An antibody at this site had to cover a largely hydrophobic helix face while also accommodating the polar backbone of a neighboring strand and charged side chains nearby. The target was the DUF1659 domain-containing protein from Selenomonas ruminantium, and the binder was an antibody Fv. Every structure and binding outcome described here came from computation, not experiment.

Target sequence: MATRMNPVTKLQIKVVIGTDPKGKDQLACRSYTVSSDLADADVLSIGSKLAALQNYPVHAICRQDDATLAE

Starting design: VH: QVQLQQSGPRLVRPSQTLSLTCAISGDSVSNGGVLWSWIRQSPSRGLEWLGRTAVYPGGTNDYAVSVKSRITVNPDTSRNQFTLQLNSVTPEDTALYYCARTLTLFETYRPDFAYWGQGTLVTVSS VL: QSALTQPASVSGSPGQSITISCTGTSSEVVVEDLLSWYQQHPDKAPKVLLYEATKRASGVSSRFSGSKSGNTASLTISGLQAEDQADYHCSSLTLDVKWVFGGGTKLTVL

Computed backbone of the complex, before any changes:
């Protein structure tokens, strides 16, 4: 049996800060450590509330989980 | 050099409205990279963030749950200042009140709460 | 009840190192990049020392350092000096994106 050890969860907020000369969106990303116990709906809610503290259009709110696997 | 200068009464009677003003120099109350906050400090509760205003489009004001029903924070762009109104005060609202600048999520010039007003001690009593 | 828990007081002798903790619950400390430490001398507004848990504000001595592990952040003051005697506060952001402050720690330099 395998378990996750030392889980780390990152909330990522990606916003559109401009457009390059070829018309492709330029993104900025800010990443925050949050509790790994949070459900995806809660992570999305936190990310949406944080994104409301700024004026750039939101491109994506992402969750990234990292952990060591052990037996 | 960002400076925050506070003004307002030092004595307010119970049930009335506490009103304070924070005048800004070296920055604009309409700066889209920042949020403008009020904080108070008392021996029993320590530092307590009360609320903020956001002047930029799409931004929202937000207030601490403990005062949400009684508080308003408003910008005044013509005078480059922002105000605190706290309604229906009681002696428990006696505190040292500060204004401060906080930053939006993607502002690159950290830190938050780097600039504070000088403080205004407000006493609520008959 | 403070959203962030700090010891009420700590003490140390000149030249020693001391550490002040700031501990939250998962419901109250959610964003590491908005955790800050402040020094407050009597009758003065708080002065930011560290932001984003570990980064020193401009003009702050390298004697002040920060760390974070789980729900606990720590401020360490090395080479303790008499002028370090002050109140120390932490702040962070809650799950509903409101700023909160710790109860404060009085540092006494003996």
């Amino acid at each position: 049996m395998a378990t996750r050890m030392n889980p780390v969860t990152k909330l990522q907020i990606k916003v559109v800060i401009g457009t390059d000369p070829k018309g492709k969106d330029q993104l900025a990303c800010r990443s925050y450590t949050v509790s790994s116990d949070l459900a995806d709906a809660d992570v999305l809610s936190i990310g949406s509330k944080l994104a409301a503290l700024q004026n750039y259009p939101v491109h994506a709110i992402c969750r990234q989980d990292d952990a060591t696997l052990a037996e | 050099q960002v400076q925050l200068q506070q003004s307002g009464p030092r004595l307010v009677r119970p049930s009335q409205t506490l009103s304070l003003t924070c005048a800004i120099s070296g920055d604009s109350v309409s700066n889209g990279g920042v949020l403008w906050s009020w904080i108070r400090q008392s021996p029993s509760r320590g530092l307590e963030w009360l609320g903020r205003t956001a002047v930029y489009p799409g931004g929202t004001n937000d207030y601490a749950v403990s005062v949400k029903s009684r508080i308003t924070v408003n910008p005044d762009t013509s005078r480059n200042q922002f105000t605190l109104q706290l309604n229906s005060v009681t002696p428990e609202d006696t505190a040292l009140y500060y204004c401060a600048r906080t930053l939006t999520l993607f502002e690159t010039y950290r830190p938050d709460f780097a600039y504070w007003g000088q403080g205004t001690l407000v006493t609520v009593s008959s | 009840q403070s959203a962030l828990t700090q010891p009420a007081s700590v003490s140390g002798s000149p030249g020693q190192s001391i550490t002040i903790s700031c501990t939250g619950t998962s419901s109250e400390v959610v964003v590491e990049d908005l955790l800050s430490w402040y020094q407050q001398h009597p009758d003065k507004a708080p002065k930011v020392l560290l932001y984003e848990a570990t980064k020193r504000a401009s003009g702050v001595s390298s004697r002040f350092s920060g760390s974070k592990s789980g729900n606990t952040a720590s401020l360490t003051i090395s080479g303790l000096q008499a002028e370090d005697q002050a109140d120390y506060h932490c702040s962070s952001l809650t799950l509903d994106v409101k700023w909160v402050f710790g109860g404060g720690t009085k540092l006494t330099v003996l």

Binder residues carry HC (heavy chain) or LC (light chain) and are numbered sequentially along each chain, not by an antibody scheme. Residues without a prefix belong to the target. Each mutant was made from the working design, the best one up to that point.

## Mutant 1: LC S26N

LC S26N changed a CDR-L1 serine that had no stable contact with the target. Judged against the starting design, the mutant's predicted hold was neither firmer nor looser, and the edit was not kept. The asparagine was equally uninvolved, which probably explains the result. Elsewhere, LC E32 gained a backbone hydrogen bond with T33 and HC F106 lost contact with C29.

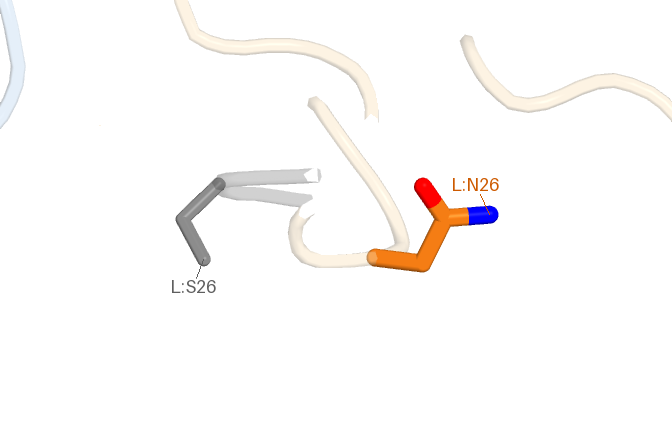
LC S26N, with the old binder laid onto the new pose, the old side chain gray and the new one orange; target residues, blue in close-ups, are too distant to appear. Only one of the repeated predictions is pictured each time, with dashes for its possible hydrogen bonds; the text follows the consensus of the predictions, so the two can differ.

## Mutant 2: LC L95Y

LC L95Y replaced a CDR-L3 leucine that rested against I46 in the helix. The mutant's predicted binding outperformed the starting design's, and it became the working design. The tyrosine kept I46, reached L38 and hydrogen-bonded to the backbone of S35, while HC L105 gained contact with L53. The ring probably extended the hydrophobic cover while bringing its hydroxyl to a polar partner in the loop.

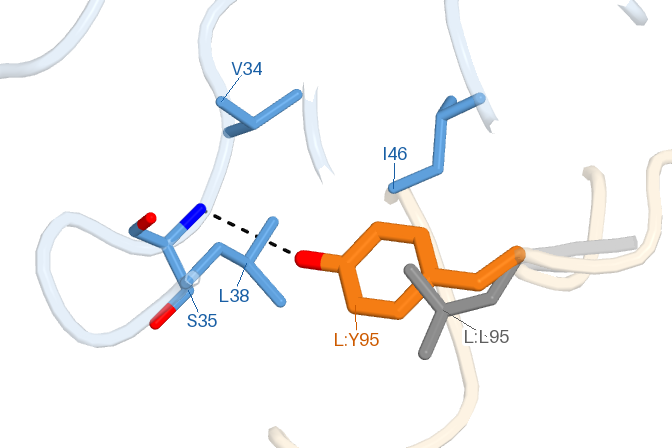
LC L95Y with target residues V34, S35, L38 and I46.

## Mutant 3: HC F106Y and LC D96Y

HC F106Y altered a CDR-H3 ring lying among I13, V15, A28, C29, R30 and Q54, and LC D96Y replaced a CDR-L3 aspartate salt-bridged to K49. Following these edits, the modelled complex showed impaired binding, and both were dropped. HC Y106 touched only V15, Q54 and Y56, and LC Y96 merely grazed K49. A hydroxyl ill-suited to the hydrophobic patch, the lost charge pair, or both could have been responsible.

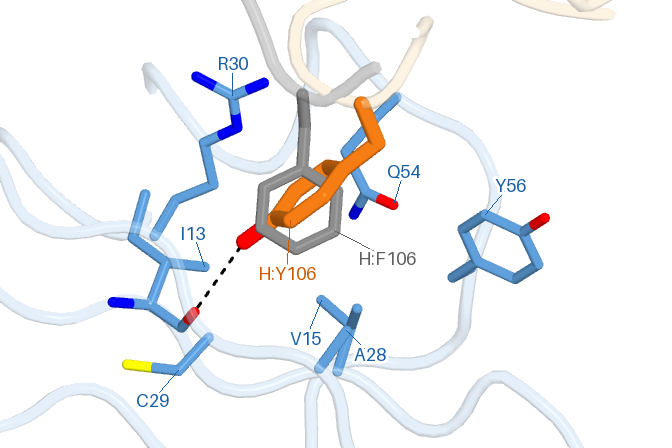
HC F106Y with target residues I13, V15, A28, C29, R30, Q54 and Y56.

## Mutant 4: HC V55Q

HC V55Q replaced a CDR-H2 valine that touched L53 and Q54. The predicted hold was no firmer or looser than the working design's, so valine stayed. The glutamine found no lasting partner, but HC Y56 gained contact with Q54 and a hydrogen bond to the A52 backbone, which may have offset the loss.

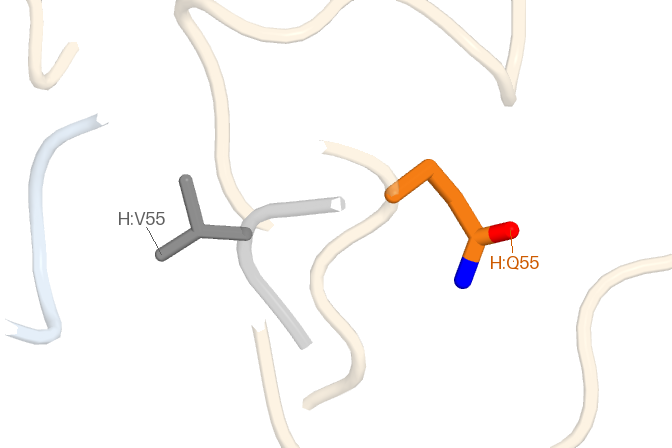
HC V55Q, with the old binder laid onto the new pose and no target residue near enough to draw.

## Mutant 5: HC V55H and LC Y95F

HC V55H changed the same valine beside L53 and Q54, while LC Y95F removed the hydroxyl from the tyrosine that engaged S35, L38 and I46. In predicted binding, the mutant underperformed the working design and was set aside. HC H55 only brushed N55, and LC F95 retained just I46. This was consistent with a useful hydrogen bond to S35, although the histidine may have shared the blame.

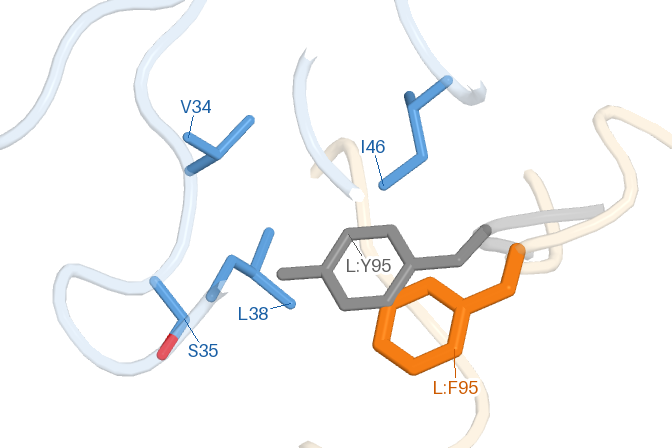
LC Y95F with target residues V34, S35, L38 and I46.

## Mutant 6: LC D33W

LC D33W replaced a CDR-L1 aspartate that hydrogen-bonded to both the backbone and side chain of T33. After this edit, the complex showed impaired binding in the prediction, and aspartate was retained. The tryptophan lay against Y32 and L50 without those bonds, and HC F106 lost C29. Added hydrophobic contact apparently could not repay the loss of a polar match to the strand.

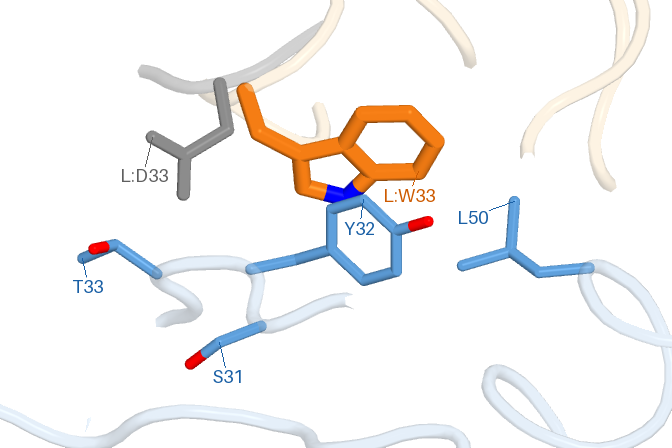
LC D33W with target residues S31, Y32, T33 and L50.

## Mutant 7: LC E32R and LC Y95R

LC E32R changed a CDR-L1 glutamate that scarcely reached T33, and LC Y95R replaced the tyrosine contacting S35, L38 and I46. Judged against the working design, the predicted hold was firmer, and both edits were carried forward. LC R32 lay against T33 and paired with it backbone to backbone, while LC R95 kept I46 and formed a salt bridge with D42. LC V30 also gained L38 and a backbone hydrogen bond with S35. Either the charge pair or the closer backbone pairing could have supplied the benefit.

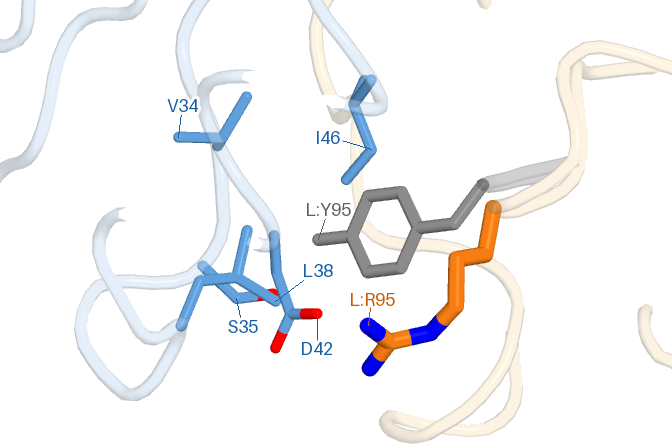
LC Y95R with target residues V34, S35, L38, D42 and I46.

## Mutant 8: HC A114D and LC V31L

HC A114D altered a CDR-H3 alanine with no persistent target contact, and LC V31L lengthened a CDR-L1 valine that touched Y32. The mutant outperformed the working design in computed binding and took its place. LC L31 reached I46 and L50, while HC D114 stayed off the target. Contacts of HC Y56 with N55 and LC D33 with Y32 disappeared. Better cover of the helix seemed the likelier cause, but an indirect effect of HC D114 was not excluded.

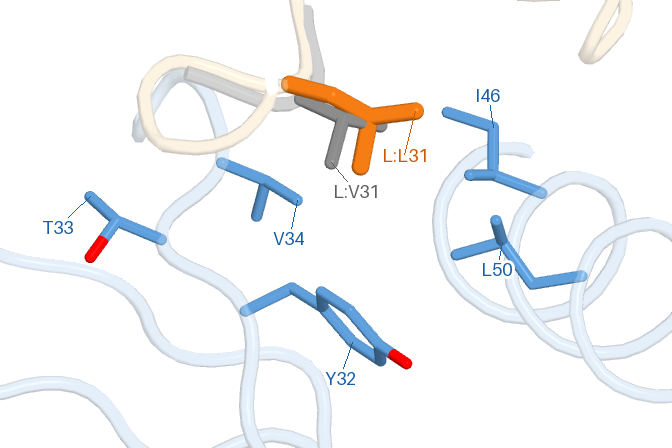
LC V31L with target residues Y32, T33, V34, I46 and L50.

## Mutant 9: HC L105I

HC L105I changed a CDR-H3 leucine that touched Y32, L50 and L53 and hydrogen-bonded through its backbone to R30. Following the edit, the modelled complex showed essentially unchanged binding, and leucine stayed. Isoleucine kept the side-chain contacts but not the hydrogen bond, and HC F106 gained I13. The isomers seemed to cover this surface about equally well.

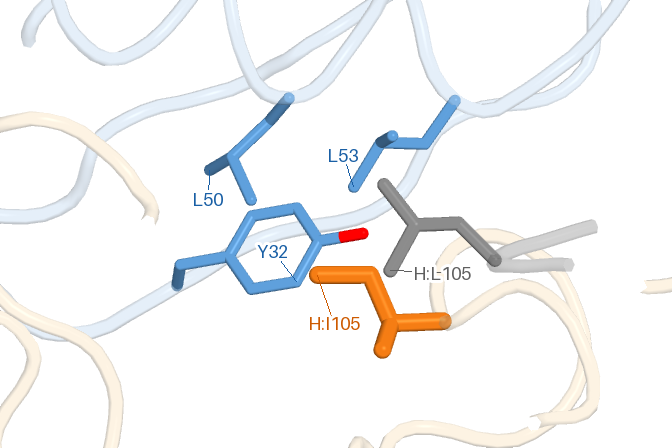
HC L105I with target residues Y32, L50 and L53.

## Mutant 10: HC L105V and LC V97D

HC L105V shortened the leucine beside Y32, L50 and L53, and LC V97D replaced a CDR-L3 valine seated on I46, K49 and L50. The predicted hold was far looser than the working design's, and neither edit was kept. No reliable bound arrangement emerged, so new contacts could not be assigned. Forcing a carboxylate against the hydrophobic helix face was a plausible cause, even with K49 nearby, but that edit was never tested alone.

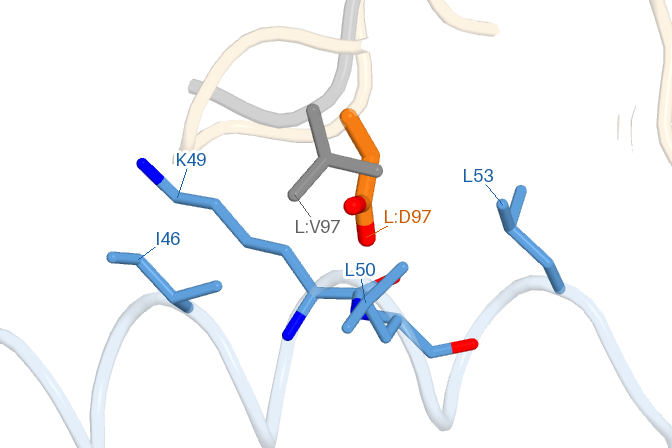
LC V97D, laid onto the earlier design's pose, with target residues I46, K49, L50 and L53.

## Mutant 11: HC L105D and LC R95I

HC L105D put a charge where leucine had met R30, Y32, L50 and L53, and LC R95I replaced the arginine paired with D42. The mutant's predicted binding fell far below the working design's, and it was discarded. HC D105 made no stable contact, LC I95 touched I46 without the salt bridge, and LC V30 lost its backbone bond with S35. Both chains gave up contacts together, which may explain the size of the drop.

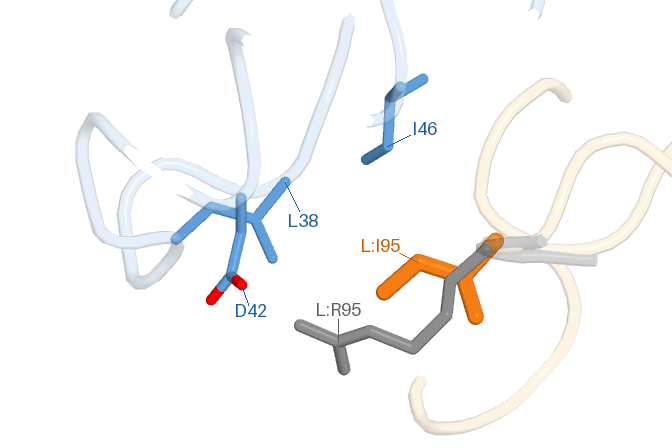
LC R95I with target residues L38, D42 and I46.

## Mutant 12: HC L105V and LC R95L

HC L105V trimmed the same leucine on Y32, L50 and L53, while LC R95L replaced the partner of D42. With these edits, the modelled complex showed impaired binding, and the working design stood. HC V105 had no lasting contact, and LC L95 touched I46. LC V30 and LC R32 lost their backbone bonds and LC L31 lost I46, although HC G32 gained a backbone bond to N55. As in the previous mutant, an aliphatic residue at LC 95 accompanied a loosened CDR-L1, suggesting that the arginine had helped position that loop.

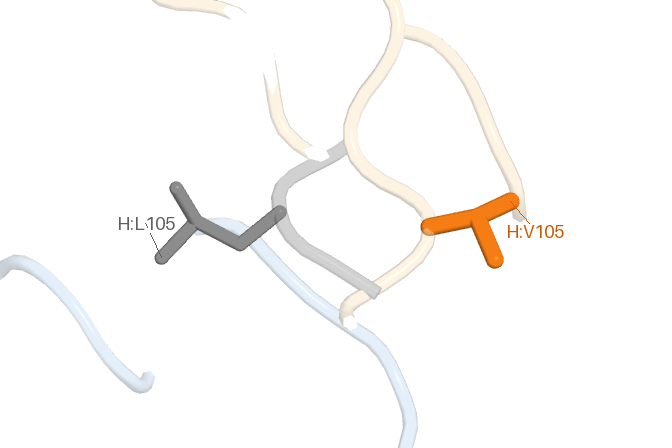
HC L105V, with the old binder laid onto the new pose and no target residue close enough to show.

## Mutant 13: HC L103I, HC L105P and HC Y109M

Within CDR-H3, HC L103I changed a residue without stable contacts, HC L105P replaced the leucine engaging R30, Y32, L50 and L53, and HC Y109M replaced a tyrosine lying on R30 and Y32. The predicted hold was neither firmer nor looser than the working design's, and none was kept. HC I103 and HC P105 made no persistent contact, and HC M109 touched Y32. HC F106 gained I13, while HC T104 lost Q54. Either the contacts of HC L105 were dispensable or another edit compensated.

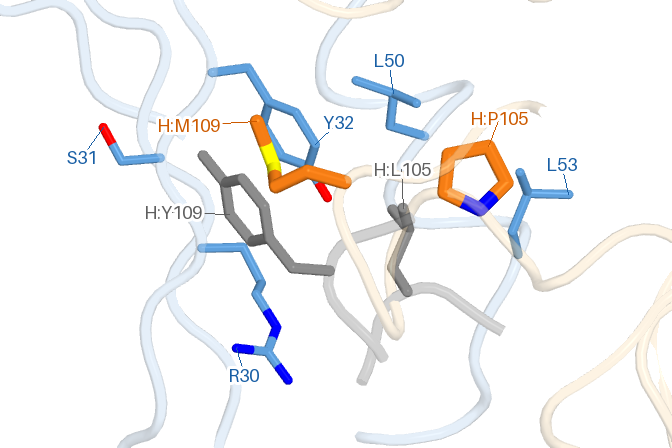
HC Y109M and HC L105P with target residues R30, S31, Y32, L50 and L53.

## Mutant 14: HC Y109N and LC L34V

HC Y109N replaced the tyrosine on R30 and Y32, and LC L34V shortened a CDR-L1 leucine that also touched Y32. The mutant's predicted binding paralleled the working design's, and it was not adopted. HC N109 kept R30, LC V34 kept Y32, and LC L31 picked up Y32. Smaller side chains were probably tolerated because neighbors shared the cover of that ring.

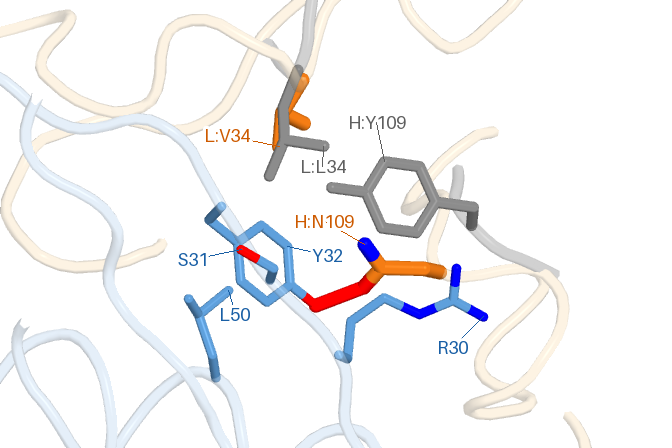
HC Y109N and LC L34V with target residues R30, S31, Y32 and L50.

## Mutant 15: LC V30Y

LC V30Y enlarged a CDR-L1 valine that touched L38 and paired with the S35 backbone. Following the edit, the computed complex showed impaired binding, so valine remained. The tyrosine lost both interactions and only skimmed T33. LC R32 lost its backbone bond with T33, and HC T104 left L53 and Q54. The ring was probably too bulky here, shifting the binder enough to affect both chains.

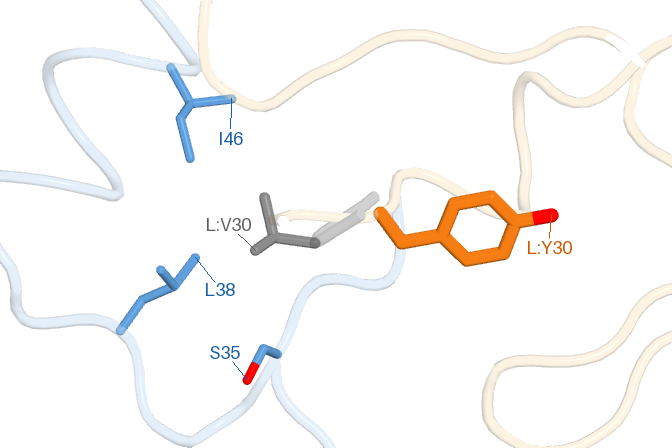
LC V30Y with target residues S35, L38 and I46.

## Mutant 16: HC Y109M, LC R32E and LC R95Y

HC Y109M replaced the tyrosine on R30 and Y32, while LC R32E and LC R95Y reverted the arginines that engaged T33 and D42, respectively. Judged against the working design, the predicted hold was firmer, and all three edits were kept. HC M109 touched Y32 and L50, and LC Y95 lay against V34, L38 and I46 and hydrogen-bonded to the S35 backbone. LC E32 had no stable contact, and LC V30 lost S35 and L38. Broader hydrophobic cover may have outweighed the lost salt bridge and backbone pairing, though no single edit could be credited.

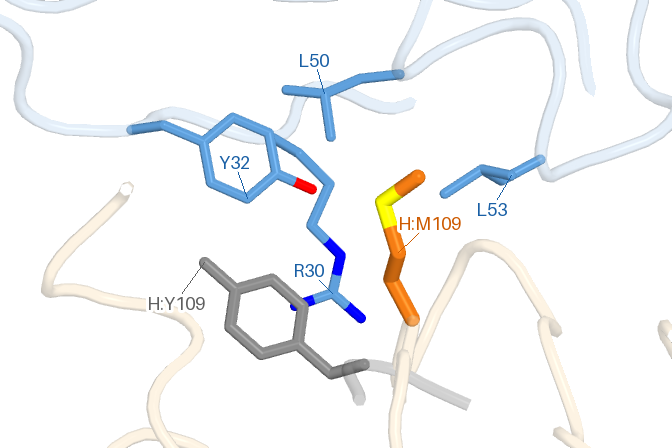
HC Y109M, with the old binder laid onto the new pose, beside target residues R30, Y32, L50 and L53.

## What the target wanted

Mutant 16 was the best design overall, with a confidently modelled interface and predicted binding far better than at the start. Its net edits were HC Y109M, HC A114D, LC V31L and LC L95Y.

Final design: VH: QVQLQQSGPRLVRPSQTLSLTCAISGDSVSNGGVLWSWIRQSPSRGLEWLGRTAVYPGGTNDYAVSVKSRITVNPDTSRNQFTLQLNSVTPEDTALYYCARTLTLFETMRPDFDYWGQGTLVTVSS VL: QSALTQPASVSGSPGQSITISCTGTSSEVVLEDLLSWYQQHPDKAPKVLLYEATKRASGVSSRFSGSKSGNTASLTISGLQAEDQADYHCSSLTYDVKWVFGGGTKLTVL

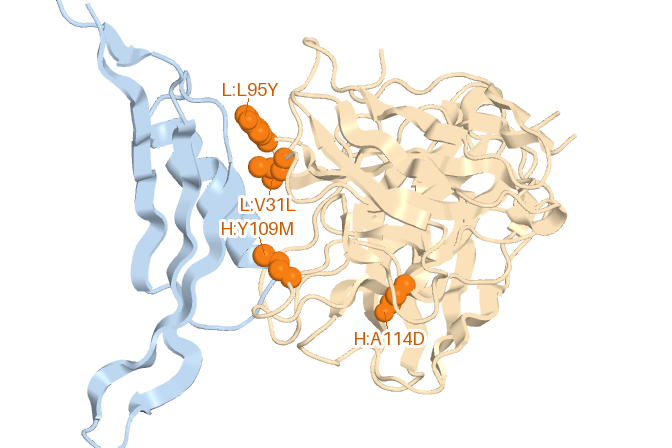
The whole final complex, with the target pale blue, the binder pale orange and side chains that differ from the start as orange spheres.

The predictions favored hydrophobic cover along the helix: LC L31 on I46 and L50, LC V97 on K49, L50 and L53, HC M109 between Y32 and L50, and HC L35, HC V55 and HC T104 around L53. HC F106 supplied a nonpolar ring against the strands near V15 and A28. At LC 95, the favored designs had a long side chain with a polar tip, either tyrosine reaching S35 or arginine reaching D42.

They also favored specific polar partners around that core, with LC D33 bonded to T33, LC D96 paired with K49, and the backbones of HC F106 and HC E107 bonded to R30. HC 105 accepted isoleucine, and proline alongside other edits, and its leucine was not among the final contacts.

The clearest things to avoid were bulky aromatics at LC 30 and LC 33, each of which weakened predicted binding on its own. Aspartate at LC 97 or HC 105 appeared in the largest predicted losses. Valine at HC 105, histidine at HC 55, tyrosine at HC 106 or LC 96, and purely nonpolar replacements at LC 95 also accompanied losses, but these warnings, like those for aspartate, rested on combined edits.